The target is a DUF4258 domain-containing protein from Chitinophaga caeni.

Target sequence: MKIIIMSIVVITCLNSGLYSQSMVQQQRIARKMMDTLGLTREKMKRIYNVNISLQELKYEARRQHTNIDSIQVLFQSIENRRDSLYRIIIADSVLFSTYKRKKVQLVSIE

Starting nanobody, numbered sequentially along the chain: DVQLVESGGGLVQPGGSLRLSCAASESISGISMMAWYRQGPGEQRELVAVILKGGSTDYADSVKGRFTISRDNAKNMVYLLMSNLRPEDTAVYYCNRNEFGPWGQGTQVTVSS

Structure prediction before any mutation:
Amino acid sequence: MKIIIMSIVVITCLNSGLYSQSMVQQQRIARKMMDTLGLTREKMKRIYNVNISLQELKYEARRQHTNIDSIQVLFQSIENRRDSLYRIIIADSVLFSTYKRKKVQLVSIE
Amino acid sequence: DVQLVESGGGLVQPGGSLRLSCAASESISGISMMAWYRQGPGEQRELVAVILKGGSTDYADSVKGRFTISRDNAKNMVYLLMSNLRPEDTAVYYCNRNEFGPWGQGTQVTVSS
Repeated sequence: MKIIIMSIVVITCLNSGLYSQSMVQQQRIARKMMDTLGLTREKMKRIYNVNISLQELKYEARRQHTNIDSIQVLFQSIENRRDSLYRIIIADSVLFSTYKRKKVQLVSIE
Repeated sequence: DVQLVESGGGLVQPGGSLRLSCAASESISGISMMAWYRQGPGEQRELVAVILKGGSTDYADSVKGRFTISRDNAKNMVYLLMSNLRPEDTAVYYCNRNEFGPWGQGTQVTVSS
């Protein structure tokens, strides 16, 4: 019984590991945003949801295009959308300016 | 890729309402985000409203409380219900799922007394 239970847990963890790591990374970015900018937990959750959706857009861009210049243009468009969505969520011009200055530090990981 | 066609624009008086529609050529249930943008005369295109796959929505401050984005996955439709319209809402409105496809023709909304 113990060996069977351990085997089931290991298989379950392996099947979810890649997805969980992506979510954990986006959650860390959202937490770092909250901690650095002094955001509410509600705003952090909205940033996390945006982060997940933007990451899906970047994956789609890589799947649909092979030209590196085209992908870079699309990534810049996605980053412009991140800024627009973050401006809405942060809802404070001083804090948004701080985010822009620190953007590489906060969200630079692709 | 999913093709999107905007409709429902028109001429309306201040304080009026319109519902914009965005018809998708394919299923939208798996699409991570859908958005409405607008571009006024001589202005840059700006994000107005977004709806995420999980159902969460966000709005530009200028329209918050007056506009509602929604989606109907069964009909492959995204809507923008606009209430209490103001002259500054005059713009061409565009529906967009991502940054990859070309922008459509949009639908003109004109708010004038």

All structures and binding changes here are computed predictions, not laboratory measurements.

## Design 1: E99D

Problem: Glu99, in the binder's CDR3 loop, lies against target Arg81 and forms a salt bridge with it. Can the E99D variant out-bind the starting nanobody?

Solution: Yes, it is predicted to, and it becomes the current lead. Asp99 keeps the negative charge but gives up the bridge and rests against target Ser77. The shorter side chain may fit more comfortably beside this helix.

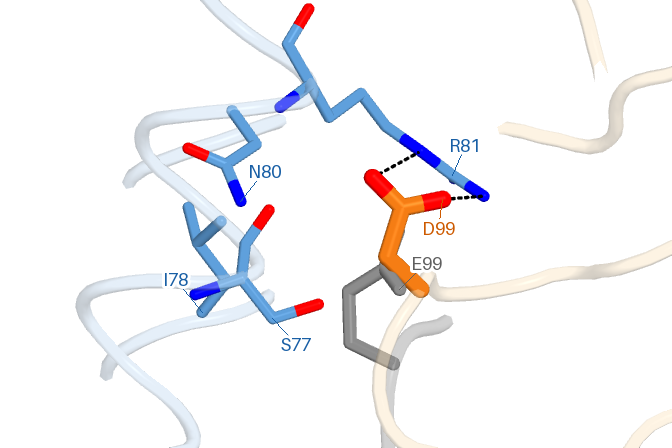
E99D, with the old side chain in gray, the new one in orange, and target Ser77, Ile78, Asn80 and Arg81 in blue. Only one of the repeated predictions is pictured each time, with dashes for its possible hydrogen bonds; a bond that most other predictions lack is treated as absent in the text.

## Design 2: M33F, L52V, R97H

Problem: Met33 in CDR1 nestles among target Ser53, Leu54, Leu57, Arg81 and Leu85. Leu52 in CDR2 touches target Asn49, and Arg97 in CDR3 pairs with target Glu60. Would you keep or drop a variant carrying M33F, L52V and R97H?

Solution: Drop it; predicted binding suffers badly. No reliable binding arrangement emerges. A rigid ring, a shortened side chain or a lost charge could each be responsible.

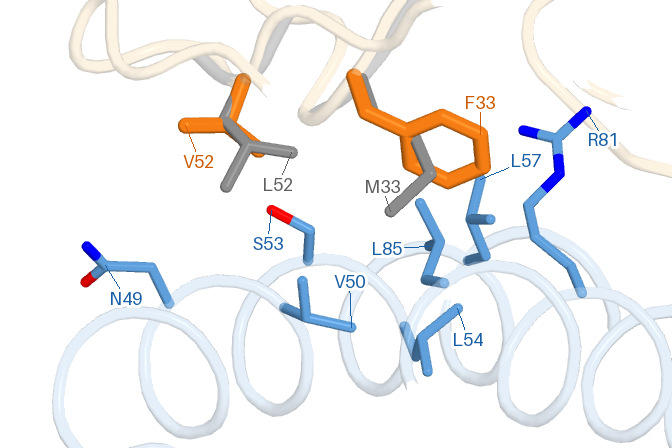
M33F and L52V laid onto the earlier pose, near target Asn49, Leu54, Leu57 and Leu85.

## Design 3: D58H

Problem: Asp58 in CDR2 forms a salt bridge with target Arg46. Imagine a binder differing from the current lead only by D58H. How would its affinity compare?

Solution: Its predicted affinity is far lower, and its placement on the target is uncertain. Histidine is mostly neutral, so it probably cannot replace the carboxylate as a partner for arginine.

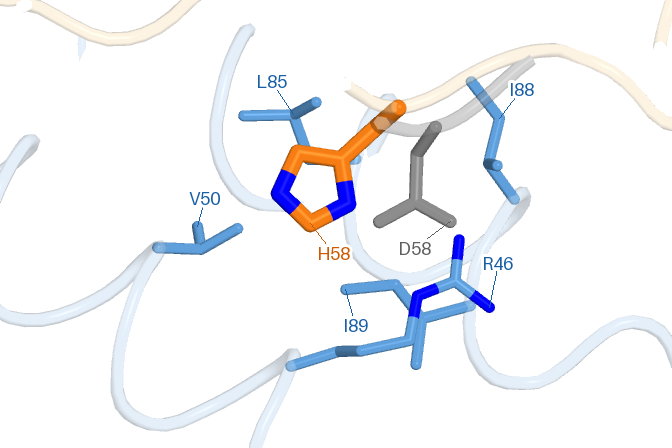
D58H beside target Arg46, Ile88 and Ile89.

## Design 4: S32F

Problem: Ser32 in CDR1 sits against target Ser53 and Glu56, hydrogen bonding to the backbone of the former. What verdict would you give S32F?

Solution: Strongly unfavourable; predicted binding falls steeply, and the new contacts are unresolved. Phenylalanine lacks the hydroxyl and is probably too bulky for a position so close to the helix.

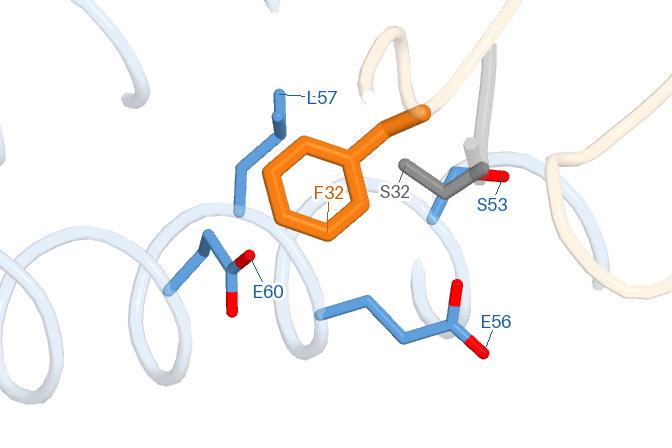
S32F beside target Ser53, Glu56 and Leu57.

## Design 5: L52V

Problem: Binder Leu52 leans on target Asn49. Does L52V by itself favour or disfavour binding?

Solution: It strongly disfavours predicted binding, leaving no dependable model of the complex. Valine is shorter and branches nearer the backbone, so it may fail to reach the same surface. This mutation alone could account for Design 2, though that does not clear the other two.

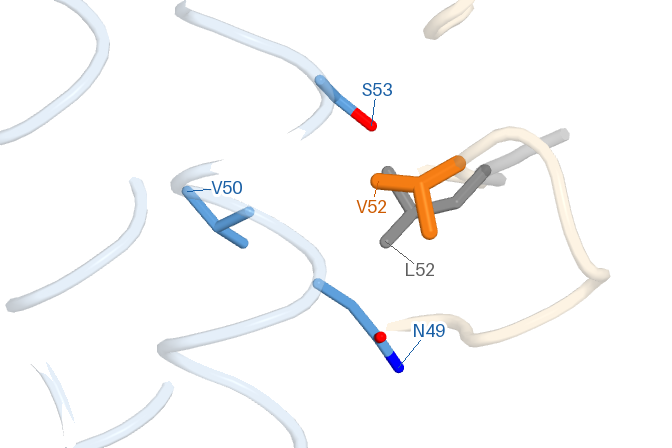
L52V beside target Asn49, Val50 and Ser53.

## Design 6: L52I, Y59F, F100W

Problem: In CDR2, Leu52 meets target Asn49 and Tyr59 grazes target Ile88. Phe100 in CDR3 contacts target Ala61 and Leu74. Can a variant with L52I, Y59F and F100W out-bind the current lead?

Solution: No, it is predicted to fall short, and its contacts cannot be assigned. Isoleucine branches near the backbone as valine does, which makes L52I a suspect, but this design does not isolate it.

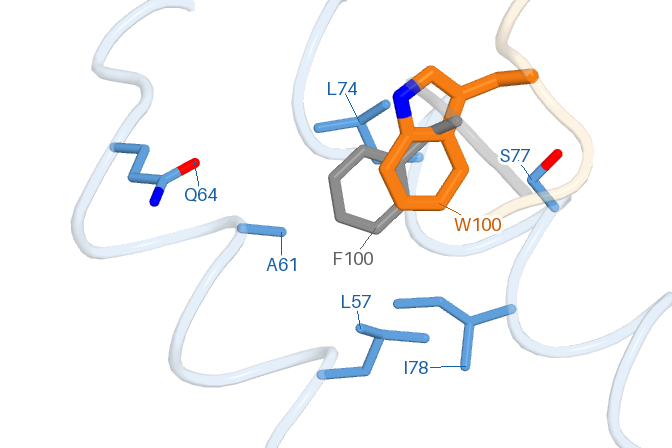
F100W near target Leu57, Ala61, Leu74 and Ile78.

## Design 7: Y59N

Problem: Binder Tyr59 makes only glancing contact with target Ile88. Would you keep the Y59N variant or drop it?

Solution: Drop it; predicted binding suffers. The bound geometry is uncertain, and so faint an original contact hardly explains the loss. Perhaps the aromatic ring supports the binder's own structure around CDR2.

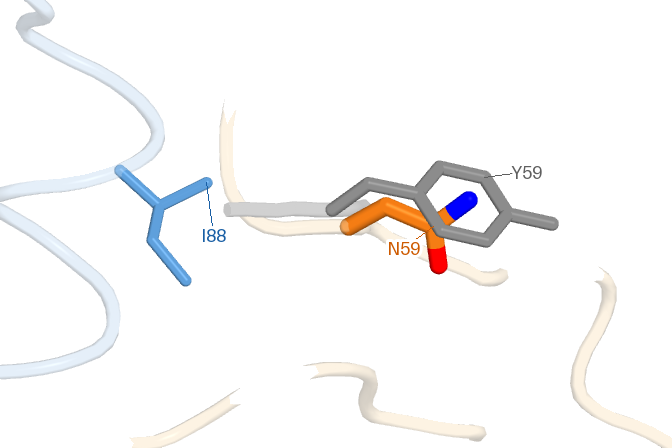
Y59N beside target Ile88.

## Design 8: D99A

Problem: Binder Asp99 rests against target Ser77. If D99A were the only change to the current lead, how would affinity compare?

Solution: Predicted affinity is lower, so Asp99 stays. There is no trustworthy placement to show why. In this sequence, the carboxylate may help position CDR3 beside the target.

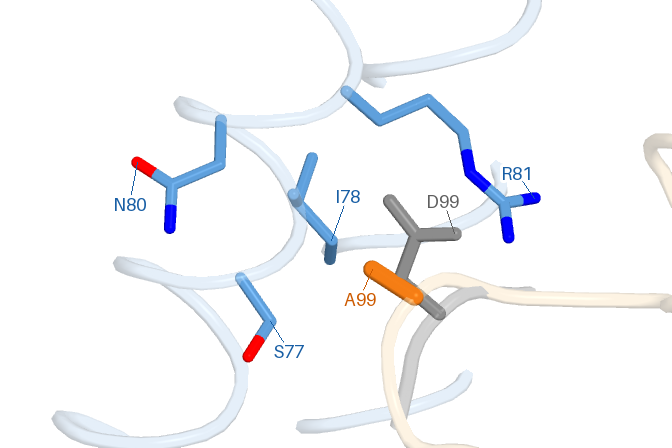
D99A beside target Ser77, Ile78 and Arg81.

## Design 9: M33H

Problem: Binder Met33 fills a patch formed by target Leu54, Leu57 and Leu85, together with Ser53 and Arg81. What is your verdict on M33H?

Solution: Very unfavourable; modelled binding drops sharply, with no well-defined complex. A flexible, hydrophobic methionine can mould itself to the leucines, whereas a rigid, polar imidazole probably cannot.

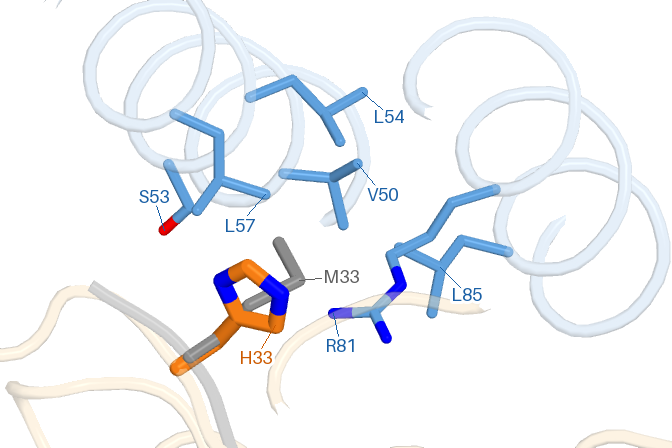
M33H laid onto the earlier pose, among target Leu54, Leu57, Arg81 and Leu85.

## Design 10: N98R

Problem: Asn98 in CDR3 touches target Leu57. Would you say N98R favours or disfavours binding?

Solution: It heavily disfavours predicted binding. Where the arginine would sit is unclear, but its positive charge may be repelled by nearby target Arg81. The current lead still carries only E99D.

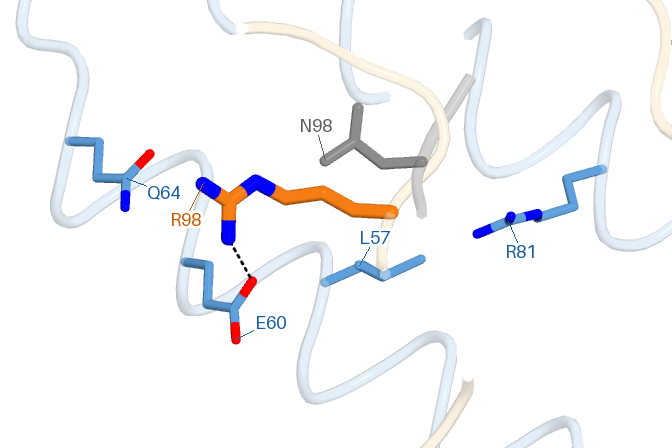
N98R near target Leu57, Glu60 and Arg81.

## Design 11: S32P, S56E, G101S

Problem: Binder Ser32 contacts target Ser53 and Glu56, Ser56 in CDR2 brushes target Asn49, and Gly101 in CDR3 has no lasting partner on the target. Can S32P, S56E and G101S together out-bind the current lead?

Solution: Yes, by a wide predicted margin, and all three mutations are carried forward. Pro32 loses the serine hydroxyl but still meets target Ser53 and Glu56, and adds Leu57. Binder Glu56 only skims target Asn49, and Ser101 makes no consistent contact. Proline may stiffen CDR1 while adding hydrophobic contact, although the gain cannot be assigned to any one mutation.

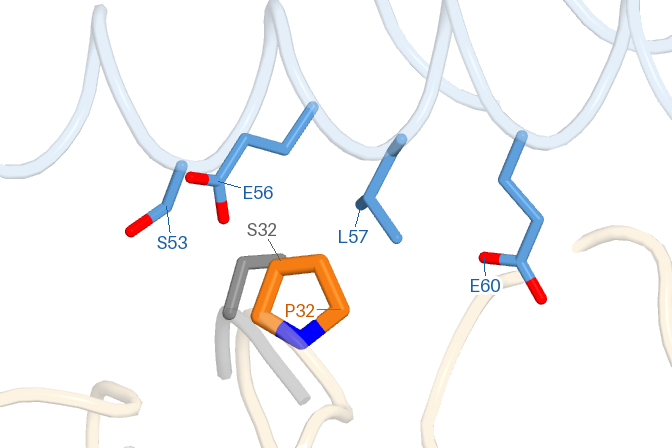
S32P beside target Ser53, Glu56 and Leu57.

## Design 12: P32N

Problem: Binder Pro32 fits against target Ser53, Glu56 and Leu57. Would you keep P32N or drop it?

Solution: Drop it; computed binding is much weaker. Asn32 still touches target Ser53 and hydrogen bonds to target Glu56, but leaves Leu57. Binder Lys53 loses its salt bridge to that glutamate, while binder Met33 and Leu52 lose contact with target Arg81 and Val50, respectively. Proline therefore seems to help hold the surrounding interface in place.

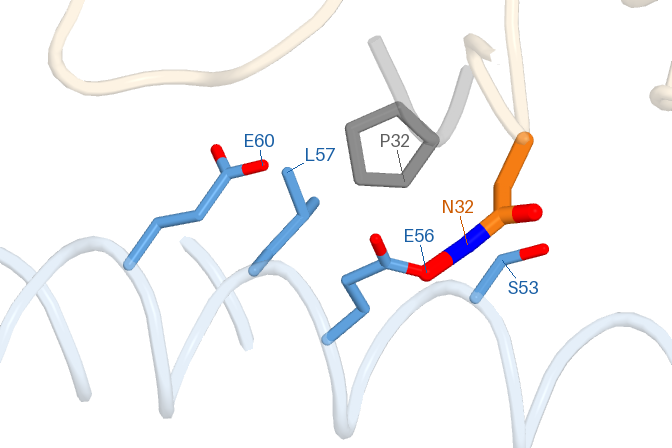
P32N beside target Ser53, Glu56 and Leu57.

## Design 13: N98Y

Problem: Binder Asn98 lies against target Leu57. Imagine the current lead with only N98Y added. How would its affinity compare?

Solution: Predicted affinity is roughly unchanged, and Asn98 is retained. Tyr98 touches target Leu57 and Arg81 and hydrogen bonds to the side chain and backbone of Ser77. The binder shifts, bringing its Leu52 against target Ser53 and Leu85 and its Glu56 into a salt bridge with target Arg46. Meanwhile, binder Met33 parts from target Ser53, Leu54 and Arg81. The gains and losses appear to cancel.

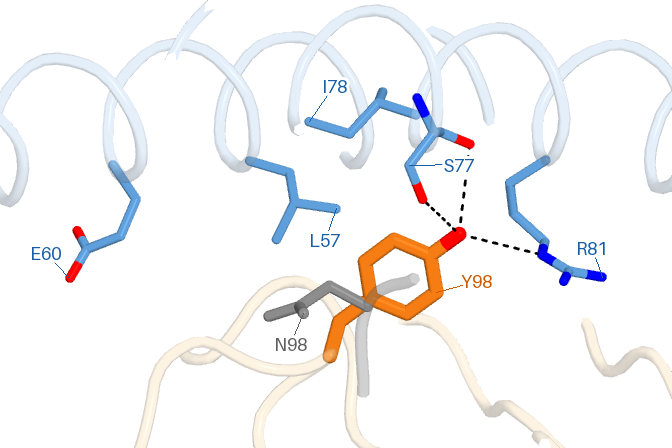
N98Y near target Leu57, Ser77 and Arg81.

## Design 14: Y59F

Problem: Binder Tyr59 just reaches target Ile88. What verdict does Y59F deserve?

Solution: Neutral; predicted binding is flat, and the current lead keeps tyrosine. Phe59 makes the same light contact. Set beside the loss with asparagine, this suggests that the ring matters and the hydroxyl is dispensable.

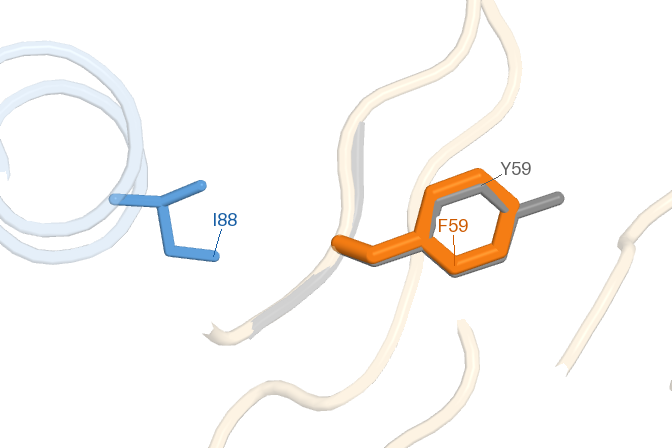
Y59F beside target Ile88.

## Design 15: P32N, F100L, S101L

Problem: Binder Pro32 contacts target Ser53, Glu56 and Leu57. Binder Phe100 covers target Ala61, Leu74 and Ile78, while its neighbour Ser101 has no regular target contact. Do P32N, F100L and S101L together favour or disfavour binding?

Solution: They greatly disfavour predicted binding, and the binder cannot be placed reliably. P32N was already very damaging alone, so the result says little about either leucine.

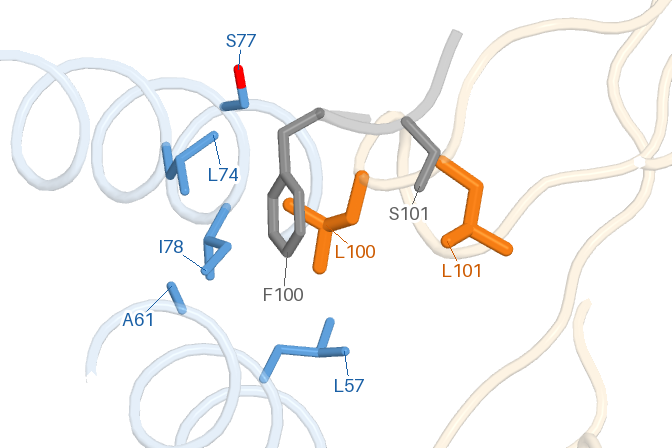
F100L and S101L laid onto the earlier pose, near target Ala61, Leu74 and Ile78.

## Design 16: D99A

Problem: In the current lead, binder Asp99 touches target Ser77 and Arg81 and forms a salt bridge with the arginine. Can the D99A variant out-bind it?

Solution: Yes, the prediction says it can, and it becomes the current lead. Ala99 gives up the bridge but keeps both neighbours and adds target Ile78. The same mutation hurt in Design 8, before S32P, S56E and G101S arrived. With those perhaps steadying the interface, a methyl group may serve better than a carboxylate that must shed water to bind.

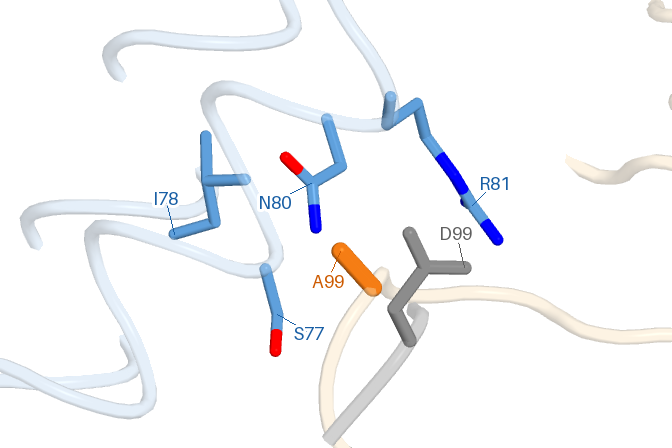
D99A beside target Ser77, Ile78 and Arg81.

## Design 17: F100W

Problem: Binder Phe100 lies across target Glu60, Ala61, Leu74 and Ile78. Would you keep F100W or drop it?

Solution: Keep it; predicted binding improves, and F100W joins the current lead. Trp100 preserves those contacts and extends to target Leu57, while binder Glu56 settles against target Asn49. The larger ring probably covers this mostly hydrophobic patch more fully. Any such benefit in Design 6 may have been masked by the other mutations or the earlier background.

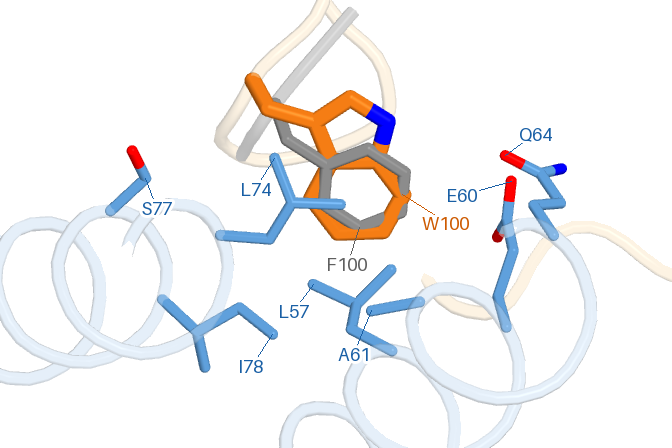
F100W among target Leu57, Glu60, Ala61, Leu74 and Ile78.

## Design 18: L52V

Problem: Binder Leu52 now contacts target Asn49 and Val50. Picture the current lead changed only by L52V. How would its affinity compare?

Solution: Predicted affinity is far lower, so leucine stays. Val52 touches target Ser53 instead, and the binder moves. Its Val50 meets target Arg81 and its Glu56 pairs with target Arg46, but its Met33 loses target Ser53, Leu54 and Arg81. Leucine's reach may keep the binder aligned so that Met33 stays seated.

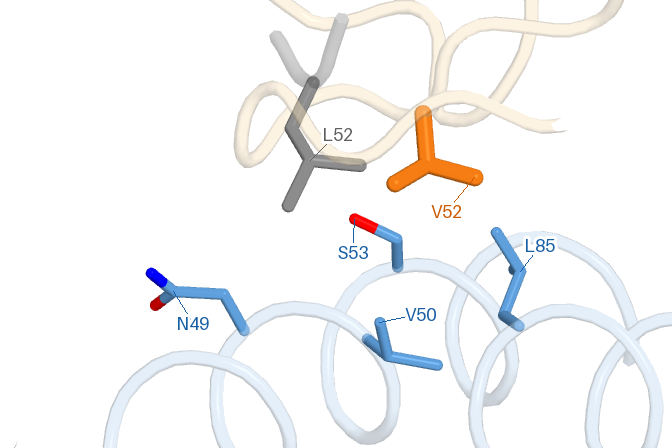
L52V near target Asn49, Val50, Ser53 and Leu85.

## Design 19: A99D

Problem: Binder Ala99 sits against target Ser77 and Ile78. What verdict would you give A99D?

Solution: Unfavourable; predicted binding goes down, and alanine stays. Asp99 hydrogen bonds to target Ser77 and forms a salt bridge with Arg81, but leaves Ile78. Target Arg81 trades a backbone hydrogen bond with binder Asn98 for one with binder Arg97, and no longer rests against framework Tyr37. The new polar bonds apparently do not repay that disturbance.

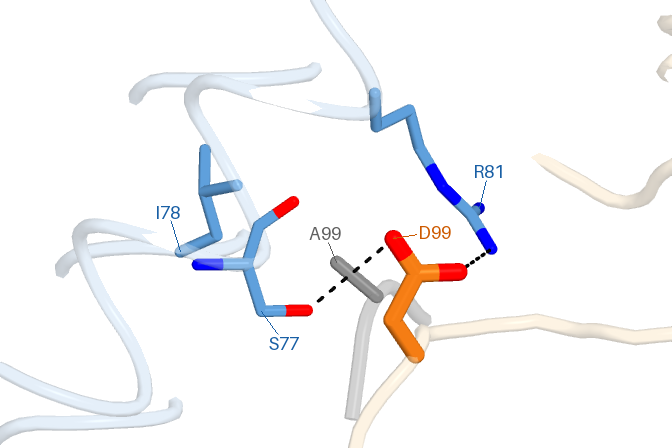
A99D beside target Ser77, Ile78 and Arg81.

## What this target wants

Design 17 is the best overall, carrying S32P, S56E, E99A, F100W and G101S. Its interface is modelled with confidence, and it is predicted to bind far better than the starting nanobody.

Its sequence: DVQLVESGGGLVQPGGSLRLSCAASESISGIPMMAWYRQGPGEQRELVAVILKGGETDYADSVKGRFTISRDNAKNMVYLLMSNLRPEDTAVYYCNRNAWSPWGQGTQVTVSS

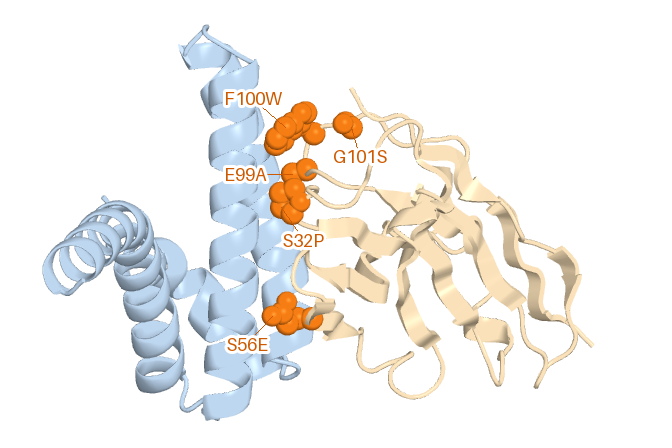
The final complex, with the target in pale blue, the binder in pale orange and side chains that differ from the start as orange spheres.

The predictions favour hydrophobic side chains closely fitted to the target's helices. On the binder, that means a compact proline at 32 against target Ser53 and Leu57, a flexible methionine at 33 among the target's leucines, and a leucine at 52 reaching target Asn49 and Val50. With the other mutations in place, they favour a small alanine at 99 and a broad tryptophan at 100, both touching target Ile78.

Polar partners complete the modelled interface. Binder Asp58, Lys53 and Arg97 pair with target Arg46, Glu56 and Glu60, respectively, though only Asp58 is tested alone. Binder Tyr37, Asn96 and the Asn98 backbone hydrogen bond to target Arg81. Binder position 59 accepts either tyrosine or phenylalanine.

The changes to avoid in the binder, by these predictions, are phenylalanine or asparagine at 32, histidine at 33 or 58, valine at 52, asparagine at 59 and arginine at 98. An extra hydrogen bond or salt bridge brings no predicted gain here when it comes at the cost of existing close packing.